# A helical minibinder against a PIN domain nuclease

The target's only cysteine sits on a strand at one side of the binding site, near two phenylalanines and a stretch of loop. From there the site runs across several helical isoleucines to a second loop of asparagine and serine. The protein is the PIN domain nuclease of a Bacteroidota toxin-antitoxin system, and the binder is a 91-residue minibinder that meets it mainly with its second helix.

Target sequence: MNLLLDTHIIIWFITNDDKLSKKIKDLIEDSKNKCFVSIASYWELSIKYTLGRLNLNSTIEEIFSIIEKSGFDILPITLNHIIQLSKLEHSHNDPFDRLMISQSIIEKLYMVSNDNYFPAYKIQLINK

Starting binder: NEVVERFLRQLPEIRTRDARNRFMRILYSAKQRRITAADERARELIRRRGGEGEEEGIRRELEREKARIRAIFDELAALAERALEEAEAEQ

This is the structural model for those sequences.
Amino acid sequence: MNLLLDTHIIIWFITNDDKLSKKIKDLIEDSKNKCFVSIASYWELSIKYTLGRLNLNSTIEEIFSIIEKSGFDILPITLNHIIQLSKLEHSHNDPFDRLMISQSIIEKLYMVSNDNYFPAYKIQLINK
Amino acid sequence: NEVVERFLRQLPEIRTRDARNRFMRILYSAKQRRITAADERARELIRRRGGEGEEEGIRRELEREKARIRAIFDELAALAERALEEAEAEQ
């Protein structure tokens, strides 16, 4: 499977957080799967870091280096991803979530997230 | 040790970027599990024997152990990067 990990899933994986279920951890560690991280997640992390809402003992550069070295592929934003945003049937407040949903649709990825809004979208969702 | 030997045996299988990425996800997860286990052992030791002076000593030893864990896993990660570079150069 080709997986797209949301920002919380990435942070929980690199910090070994108990909020990450065994099911999802096993999927990320499965050698048959390819794992993507959106460049939008890096942007979201930068914002949270600047606002003092990212409770890690590391600088933002260290966090980005850890994510890069953890064996994930960066998924860039394309014009087609942005066009897809205008076609989403539902609207919720998180622009990063909406962009990642659009990317999962265009790139035909399995979206990995525990977010309560994601089930409302017609996507391939892996959660809890 | 046995964990290190397991990863060393996997290095010849790193022939593509995808293989390197799979190796790195497993390696990083194993590193974080060992860091978490060290934290848990230190917390238990503080709970059982903690006086103010003893707690400081336990935390200092915890940080030394974590540094040793990071150094080992960073070296394995560097070997994986070299394995990929060598495999790409052979093409």

Nothing here is measured: the structures are predicted, and each outcome is inferred from how the prediction rates the interface. Substitutions are always in the binder, and each mutant is compared with the parent, meaning the best design up to that point.

## The isoleucine patch and the N57 loop

The first mutant is Q32F+D39N. Binder Q32 donates a hydrogen bond to the backbone of target I14, while binder D39 has no lasting partner. Computed binding goes up sharply, and this becomes the parent. F32 lies against target I14, T15, L56, S58, I63 and I66, and N39 hydrogen bonds to the target's N57 backbone and E62 side chain. The binder also shifts, giving up its links to target D73 and bringing its R22 to target E29 and its M24 to target S70. A ring probably suits this largely hydrophobic patch, and an amide avoids repelling E62, but the credit cannot be divided between them.

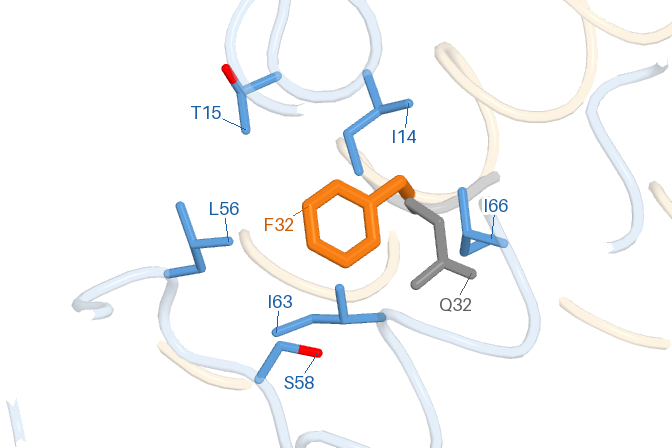
Q32F near target I14, T15, L56, S58, I63 and I66, with the old binder laid onto the new pose; the old side chain is gray, the new one orange and the target blue. The close-ups each come from a single predicted structure, whose polar contacts are dashed; the text goes by what most predictions agree on, which may be fewer bonds.

N39D+K66W changes two binder residues that reach target E62: N39 by a hydrogen bond, alongside its contacts with target N57, and K66 by a salt bridge from the third helix. The mutant ranks lower. Neither new residue holds a contact, and the binder shifts again, recovering its original links to target D73. Adding an acid near E62 while removing a counter-charge plausibly loosens this end. F32 alone evidently does not hold the newer pose against these two changes.

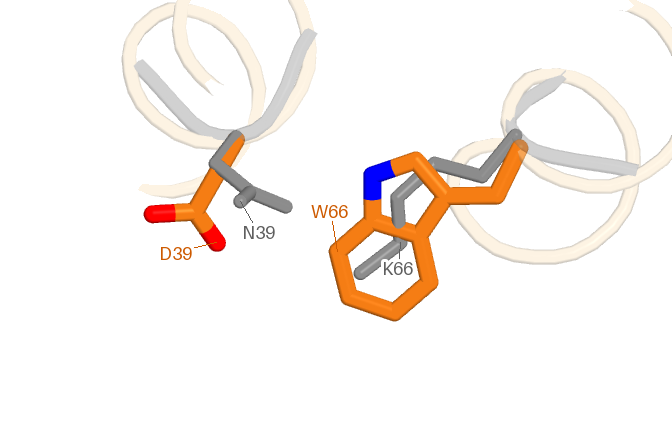
N39D+K66W, with the old binder laid onto the new pose and no target residue close enough to draw.

In Y28A+R43Q, the binder's tyrosine starts out covering target I66, K69 and S70, and its arginine hydrogen bonds to target N57. The pair is computed to be unfavorable. A28 reaches only S70, Q43 finds no regular partner, and binder M24 also leaves S70. Uncovering the hydrophobic I66 is a likely cost, although the lost hydrogen bond could contribute.

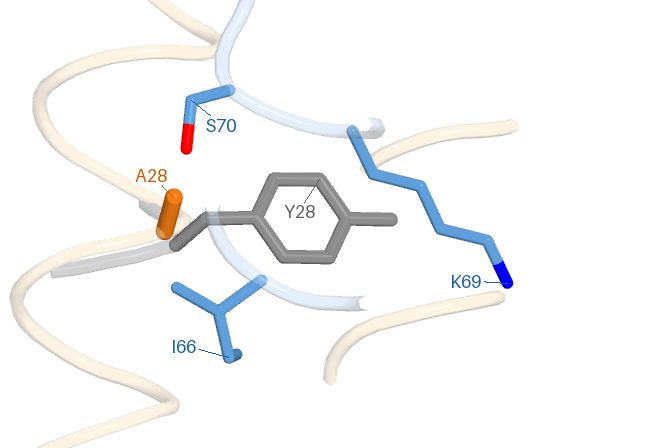
Y28A beside target I66, K69 and S70.

## The cysteine pocket and the helix faces

R22K+R25Q replaces two binder arginines. R22 lies against target E29 and S31 and bonds to the E29 backbone. R25 reaches into a pocket of target F13, I28, C35, G71 and F72, hydrogen bonding to the backbone of I28, D30 and N33. Computed binding drops steeply, and the binder can no longer be placed reliably. Arginine offers a long stem and several hydrogen bond donors to backbone carbonyls, a combination that neither lysine nor glutamine presumably reproduces.

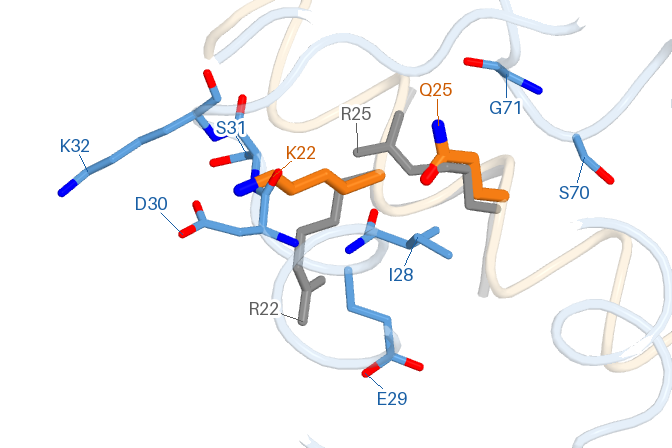
R22K+R25Q laid onto the parent's pose, near target I28, E29, D30, S31, S70 and G71.

S29E alters a binder serine that sits against target I14 and hydrogen bonds to the backbone of F13 and I14. This single substitution is expected to reduce affinity greatly, and it leaves the docking uncertain. Glutamate is probably too large for so close an approach, and its charge would face carbonyl oxygens that cannot satisfy it.

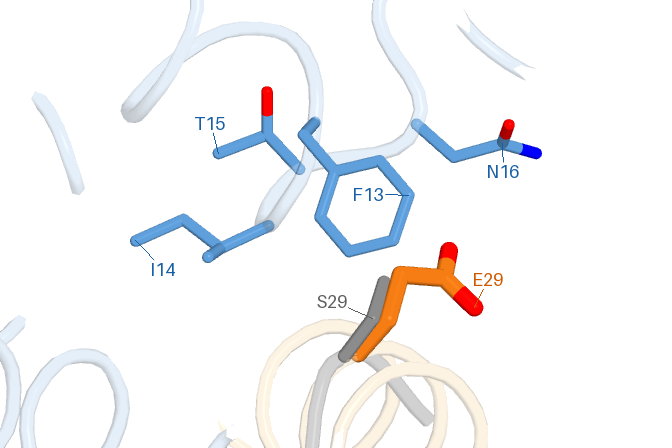
S29E beside target F13, I14, T15 and N16.

Next comes M24D+K66H, where binder M24 rests on target S70 and binder K66 pairs with target E62. The mutant is far inferior by the score, with no dependable model of the complex. Aspartate may be costly to shield from water where methionine lay, and a short, mostly neutral histidine is a poor stand-in for lysine in a salt bridge. Either could be responsible.

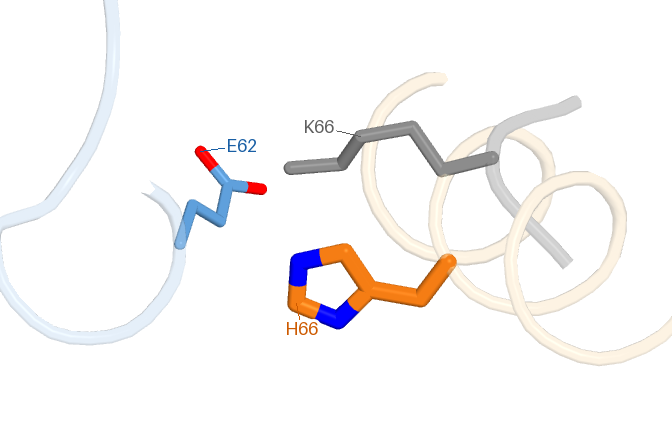
K66H laid onto the parent's pose, near target E62.

## The two ends of the site

D18Y+R43S changes both ends of the contact helix, where D18 forms a salt bridge with target K34 and R43 bonds to target N57. The ranking is essentially unchanged, so the parent stays. Y18 lies along target S31, K32 and K34, S43 has no persistent contact, and binder R25 loses its bonds to target D30 and N33. The two peripheral links seem dispensable, unless the new ring offsets their loss. That makes Y28A the likelier cause of the drop in Y28A+R43Q.

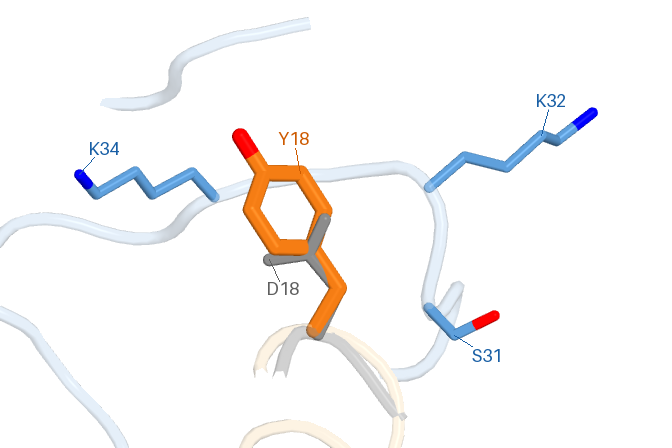
D18Y beside target S31, K32 and K34.

N39L+D74E takes the binder's asparagine, with its bonds to target N57 and E62, together with a third-helix aspartate that only grazes target K69. It ranks much lower. E74 gains a salt bridge with K69, but L39 merely leans on N57 without hydrogen bonding. Binder R25 again loses target D30 and N33, and binder Y28 comes off target I66. With the N39D mutant, this suggests that the loop prefers a neutral hydrogen bond donor, though neither mutant changes position 39 alone.

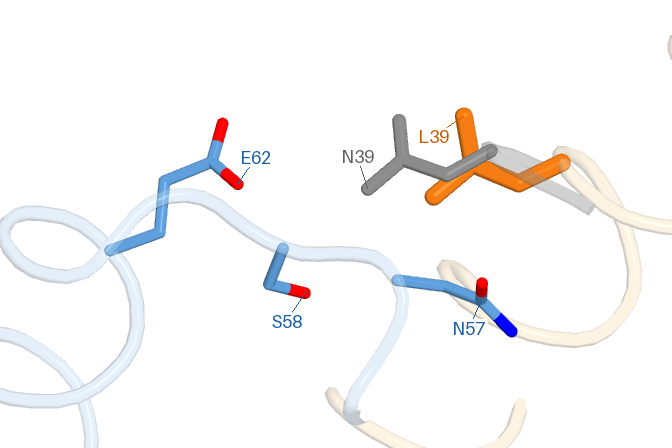
N39L beside target N57, S58 and E62.

## The cysteine pocket and the K69 edge

R22K+R25D returns to the binder arginines, R22 at target E29 and S31, and R25 in the pocket around target C35. The pair is computed to be strongly unfavorable, and no clear binding mode emerges. A short acid would neither span the pocket nor donate to its carbonyls. R22K is again present, so its share is unknown.

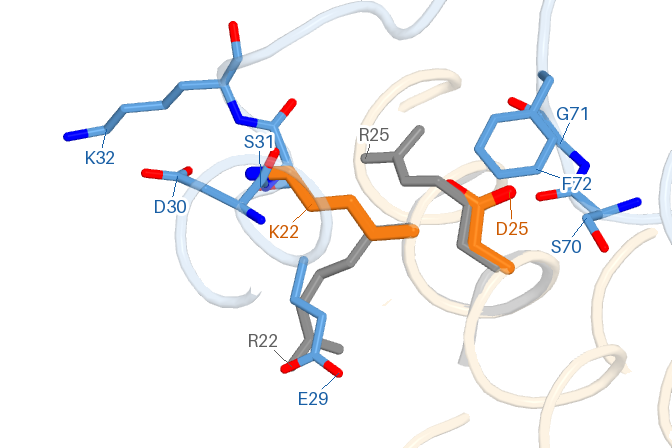
R22K+R25D laid onto the parent's pose, near target E29, D30, S31, S70, G71 and F72.

R25L+K31L combines the pocket arginine with a binder lysine that lies on target I66, close to the like-charged K69. Predicted affinity falls a long way, and the placement of the binder becomes doubtful. Leucine could match the pocket's hydrophobic lining, but it has nothing to offer the backbone there. Any relief of repulsion at position 31 is not enough to compensate.

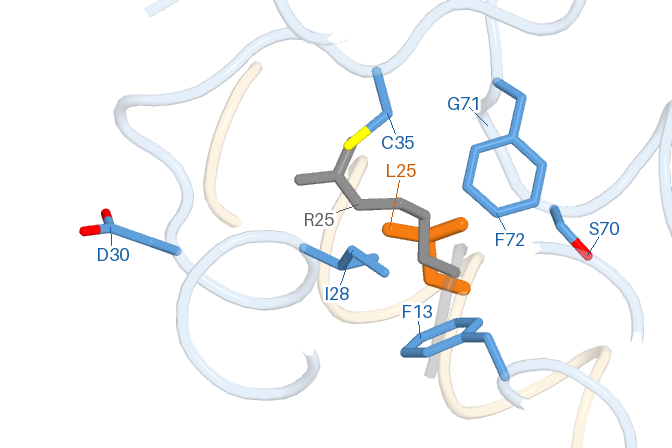
R25L among target F13, I28, D30, C35, S70, G71 and F72.

R25Y+K31I replaces the same binder residues, one in the pocket and one on target I66, with an aromatic and a branched side chain. This mutant also ranks far below the parent, without a trustworthy pose. Tyrosine has length and a hydroxyl, but its rigid ring and single donor probably cannot follow arginine's path to several carbonyls.

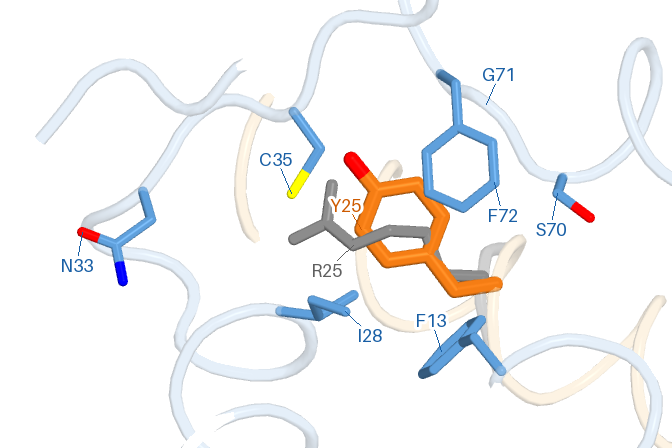
R25Y among target F13, I28, N33, C35, S70, G71 and F72.

## Along the contact helix, from N57 to I66

T36V swaps a hydroxyl for a methyl group on a binder residue that rests against target N57. The substitution is expected to enhance affinity, and it is carried into the parent. V36 only brushes target L56, N57 and S58, so the contacts do not explain the gain. One possibility is that valine, of nearly the same shape, is easier to shield from water than a threonine with no hydrogen bond to the target.

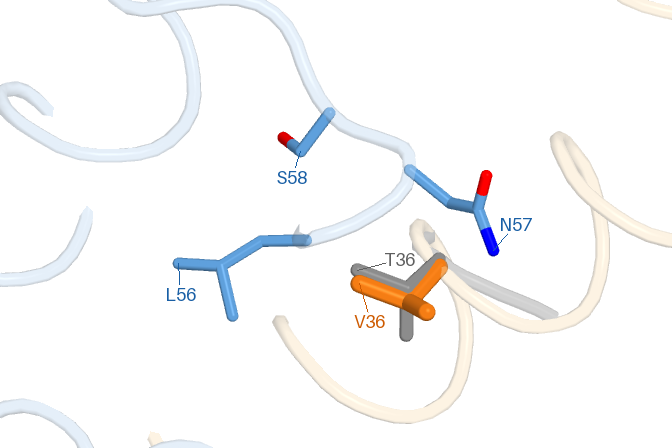
T36V beside target L56, N57 and S58.

R25T changes only the binder's pocket arginine, which still touches target F13, I28, C35 and F72 and bonds to the backbone of I28, D30 and N33. Computed binding goes down drastically, and the model loses any firm placement. With no second substitution to blame, this shows that losing the arginine can be enough. Threonine is presumably much too short to take over its contacts.

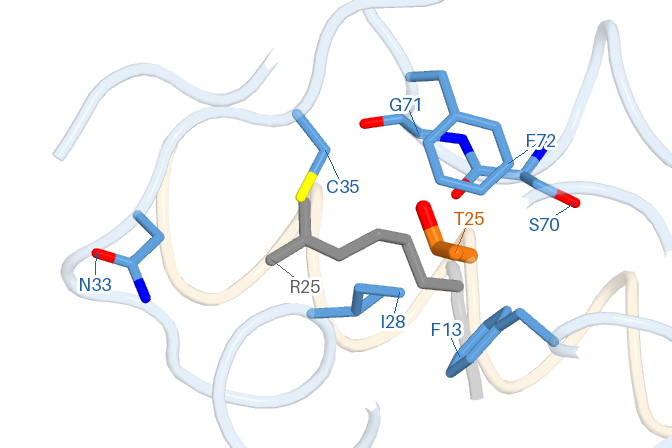
R25T laid onto the parent's pose, among target F13, I28, N33, C35, S70, G71 and F72.

K31A+R33Q removes two positive charges from the binder. K31 lies on target I66 near K69, and R33 lies against target T15 and N16. The mutant is superior by the score and becomes the parent. A31 just skims I66, while Q33 keeps both of the arginine's neighbors. Elsewhere, binder D74 forms a salt bridge with target K69, and binder E40 bonds to target N57. Removing the lysine may relieve repulsion and free K69 to pair with D74, but R33Q could also contribute.

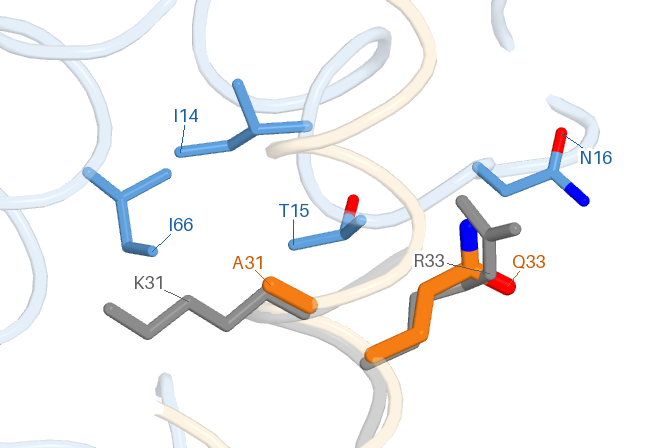
K31A+R33Q near target I14, T15, N16 and I66.

## The S70–G71 loop and the I14 face

In N21F+Y28F, binder N21 starts against target G71, and binder Y28 across target I66, K69 and S70. The result is markedly inferior by the score, and the arrangement of the complex is unresolved. Position 28 loses only a hydroxyl with no identified bond to the target, so a bulky ring crowding G71 is the more natural suspect. The two effects are not separated, however.

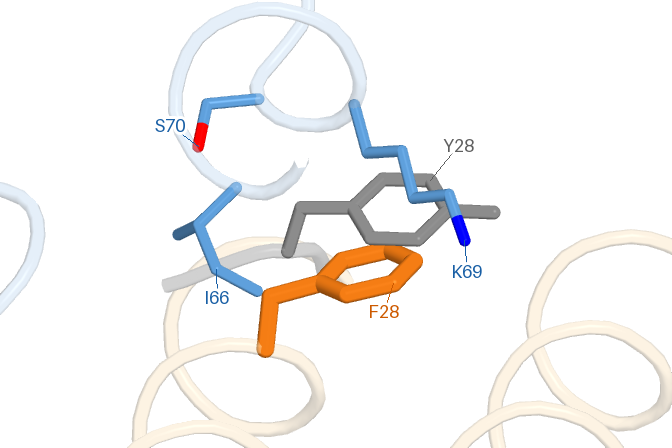
Y28F beside target I66, K69 and S70.

R25I+F32K alters the binder's arginine in the C35 pocket and its phenylalanine on target I14, T15, S58, I63 and I66. The pair is expected to reduce affinity severely, and no convincing pose remains. Isoleucine cannot supply the pocket's hydrogen bonds, and lysine would put a charge on a hydrophobic patch. Since R25T is so costly alone, this says little about position 32 itself.

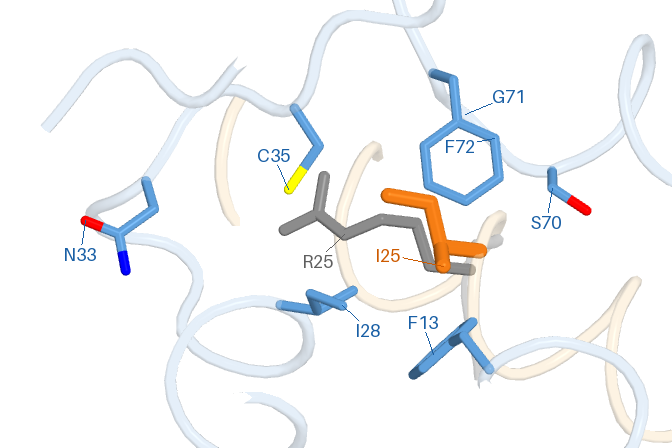
R25I laid onto the parent's pose, among target F13, I28, N33, C35, S70, G71 and F72.

S29A trims the hydroxyl from the binder serine bonded to the backbone of target F13 and I14. Computed binding holds about level, and the substitution is not kept. A29 nestles against both residues, while binder Q33 picks up a bond to the I14 backbone and leaves target N16. Set beside S29E, this suggests that being small and uncharged matters more here than the serine's hydrogen bonds.

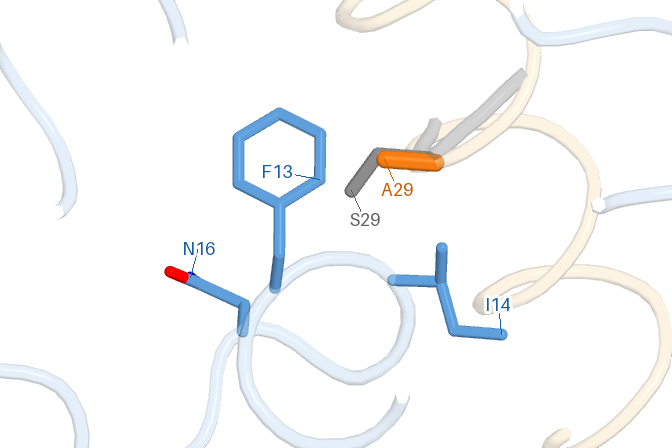
S29A beside target F13, I14 and N16.

## The resulting interface

The best design carries K31A+Q32F+R33Q+T36V+D39N. It ranks far higher than the starting binder, and its interface is confidently predicted.

Final binder: NEVVERFLRQLPEIRTRDARNRFMRILYSAAFQRIVAANERARELIRRRGGEGEEEGIRRELEREKARIRAIFDELAALAERALEEAEAEQ

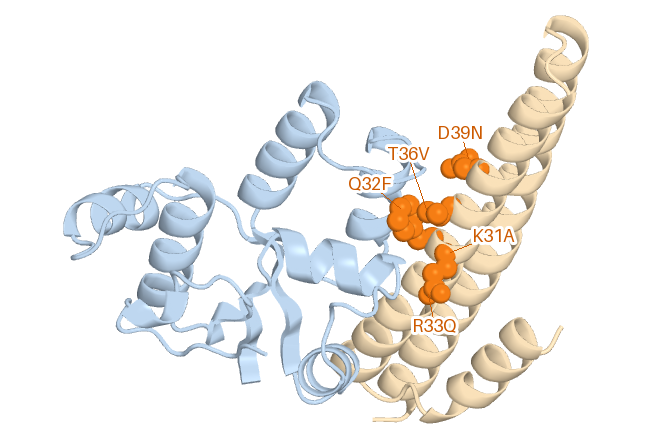
The whole final complex, with the target pale blue, the binder pale orange and the side chains that differ from the start as orange spheres.

The predictions favor arginine at binder position 25, spanning the pocket of target F13, I28, C35 and F72 and bonding to the surrounding backbone. Every mutant lacking it ranks far lower, although only threonine is tested alone. They also favor hydrophobic cover for the target's isoleucines, from F32 on I14, I63 and I66 and from Y28 on I66, with a small, uncharged serine or alanine at binder position 29.

At the target's N57 loop and E62, the preferred binder has a neutral amide at 39, valine at 36 and lysine at 66. Alanine at 31 and glutamine at 33 are favored as a pair, while the peripheral D18 and R43 appear replaceable. The predictions argue against glutamate at binder 29 and, less certainly because the changes come in pairs, against acids at 24 or 39, leucine at 39, a large ring at 21 and a positive charge next to target K69.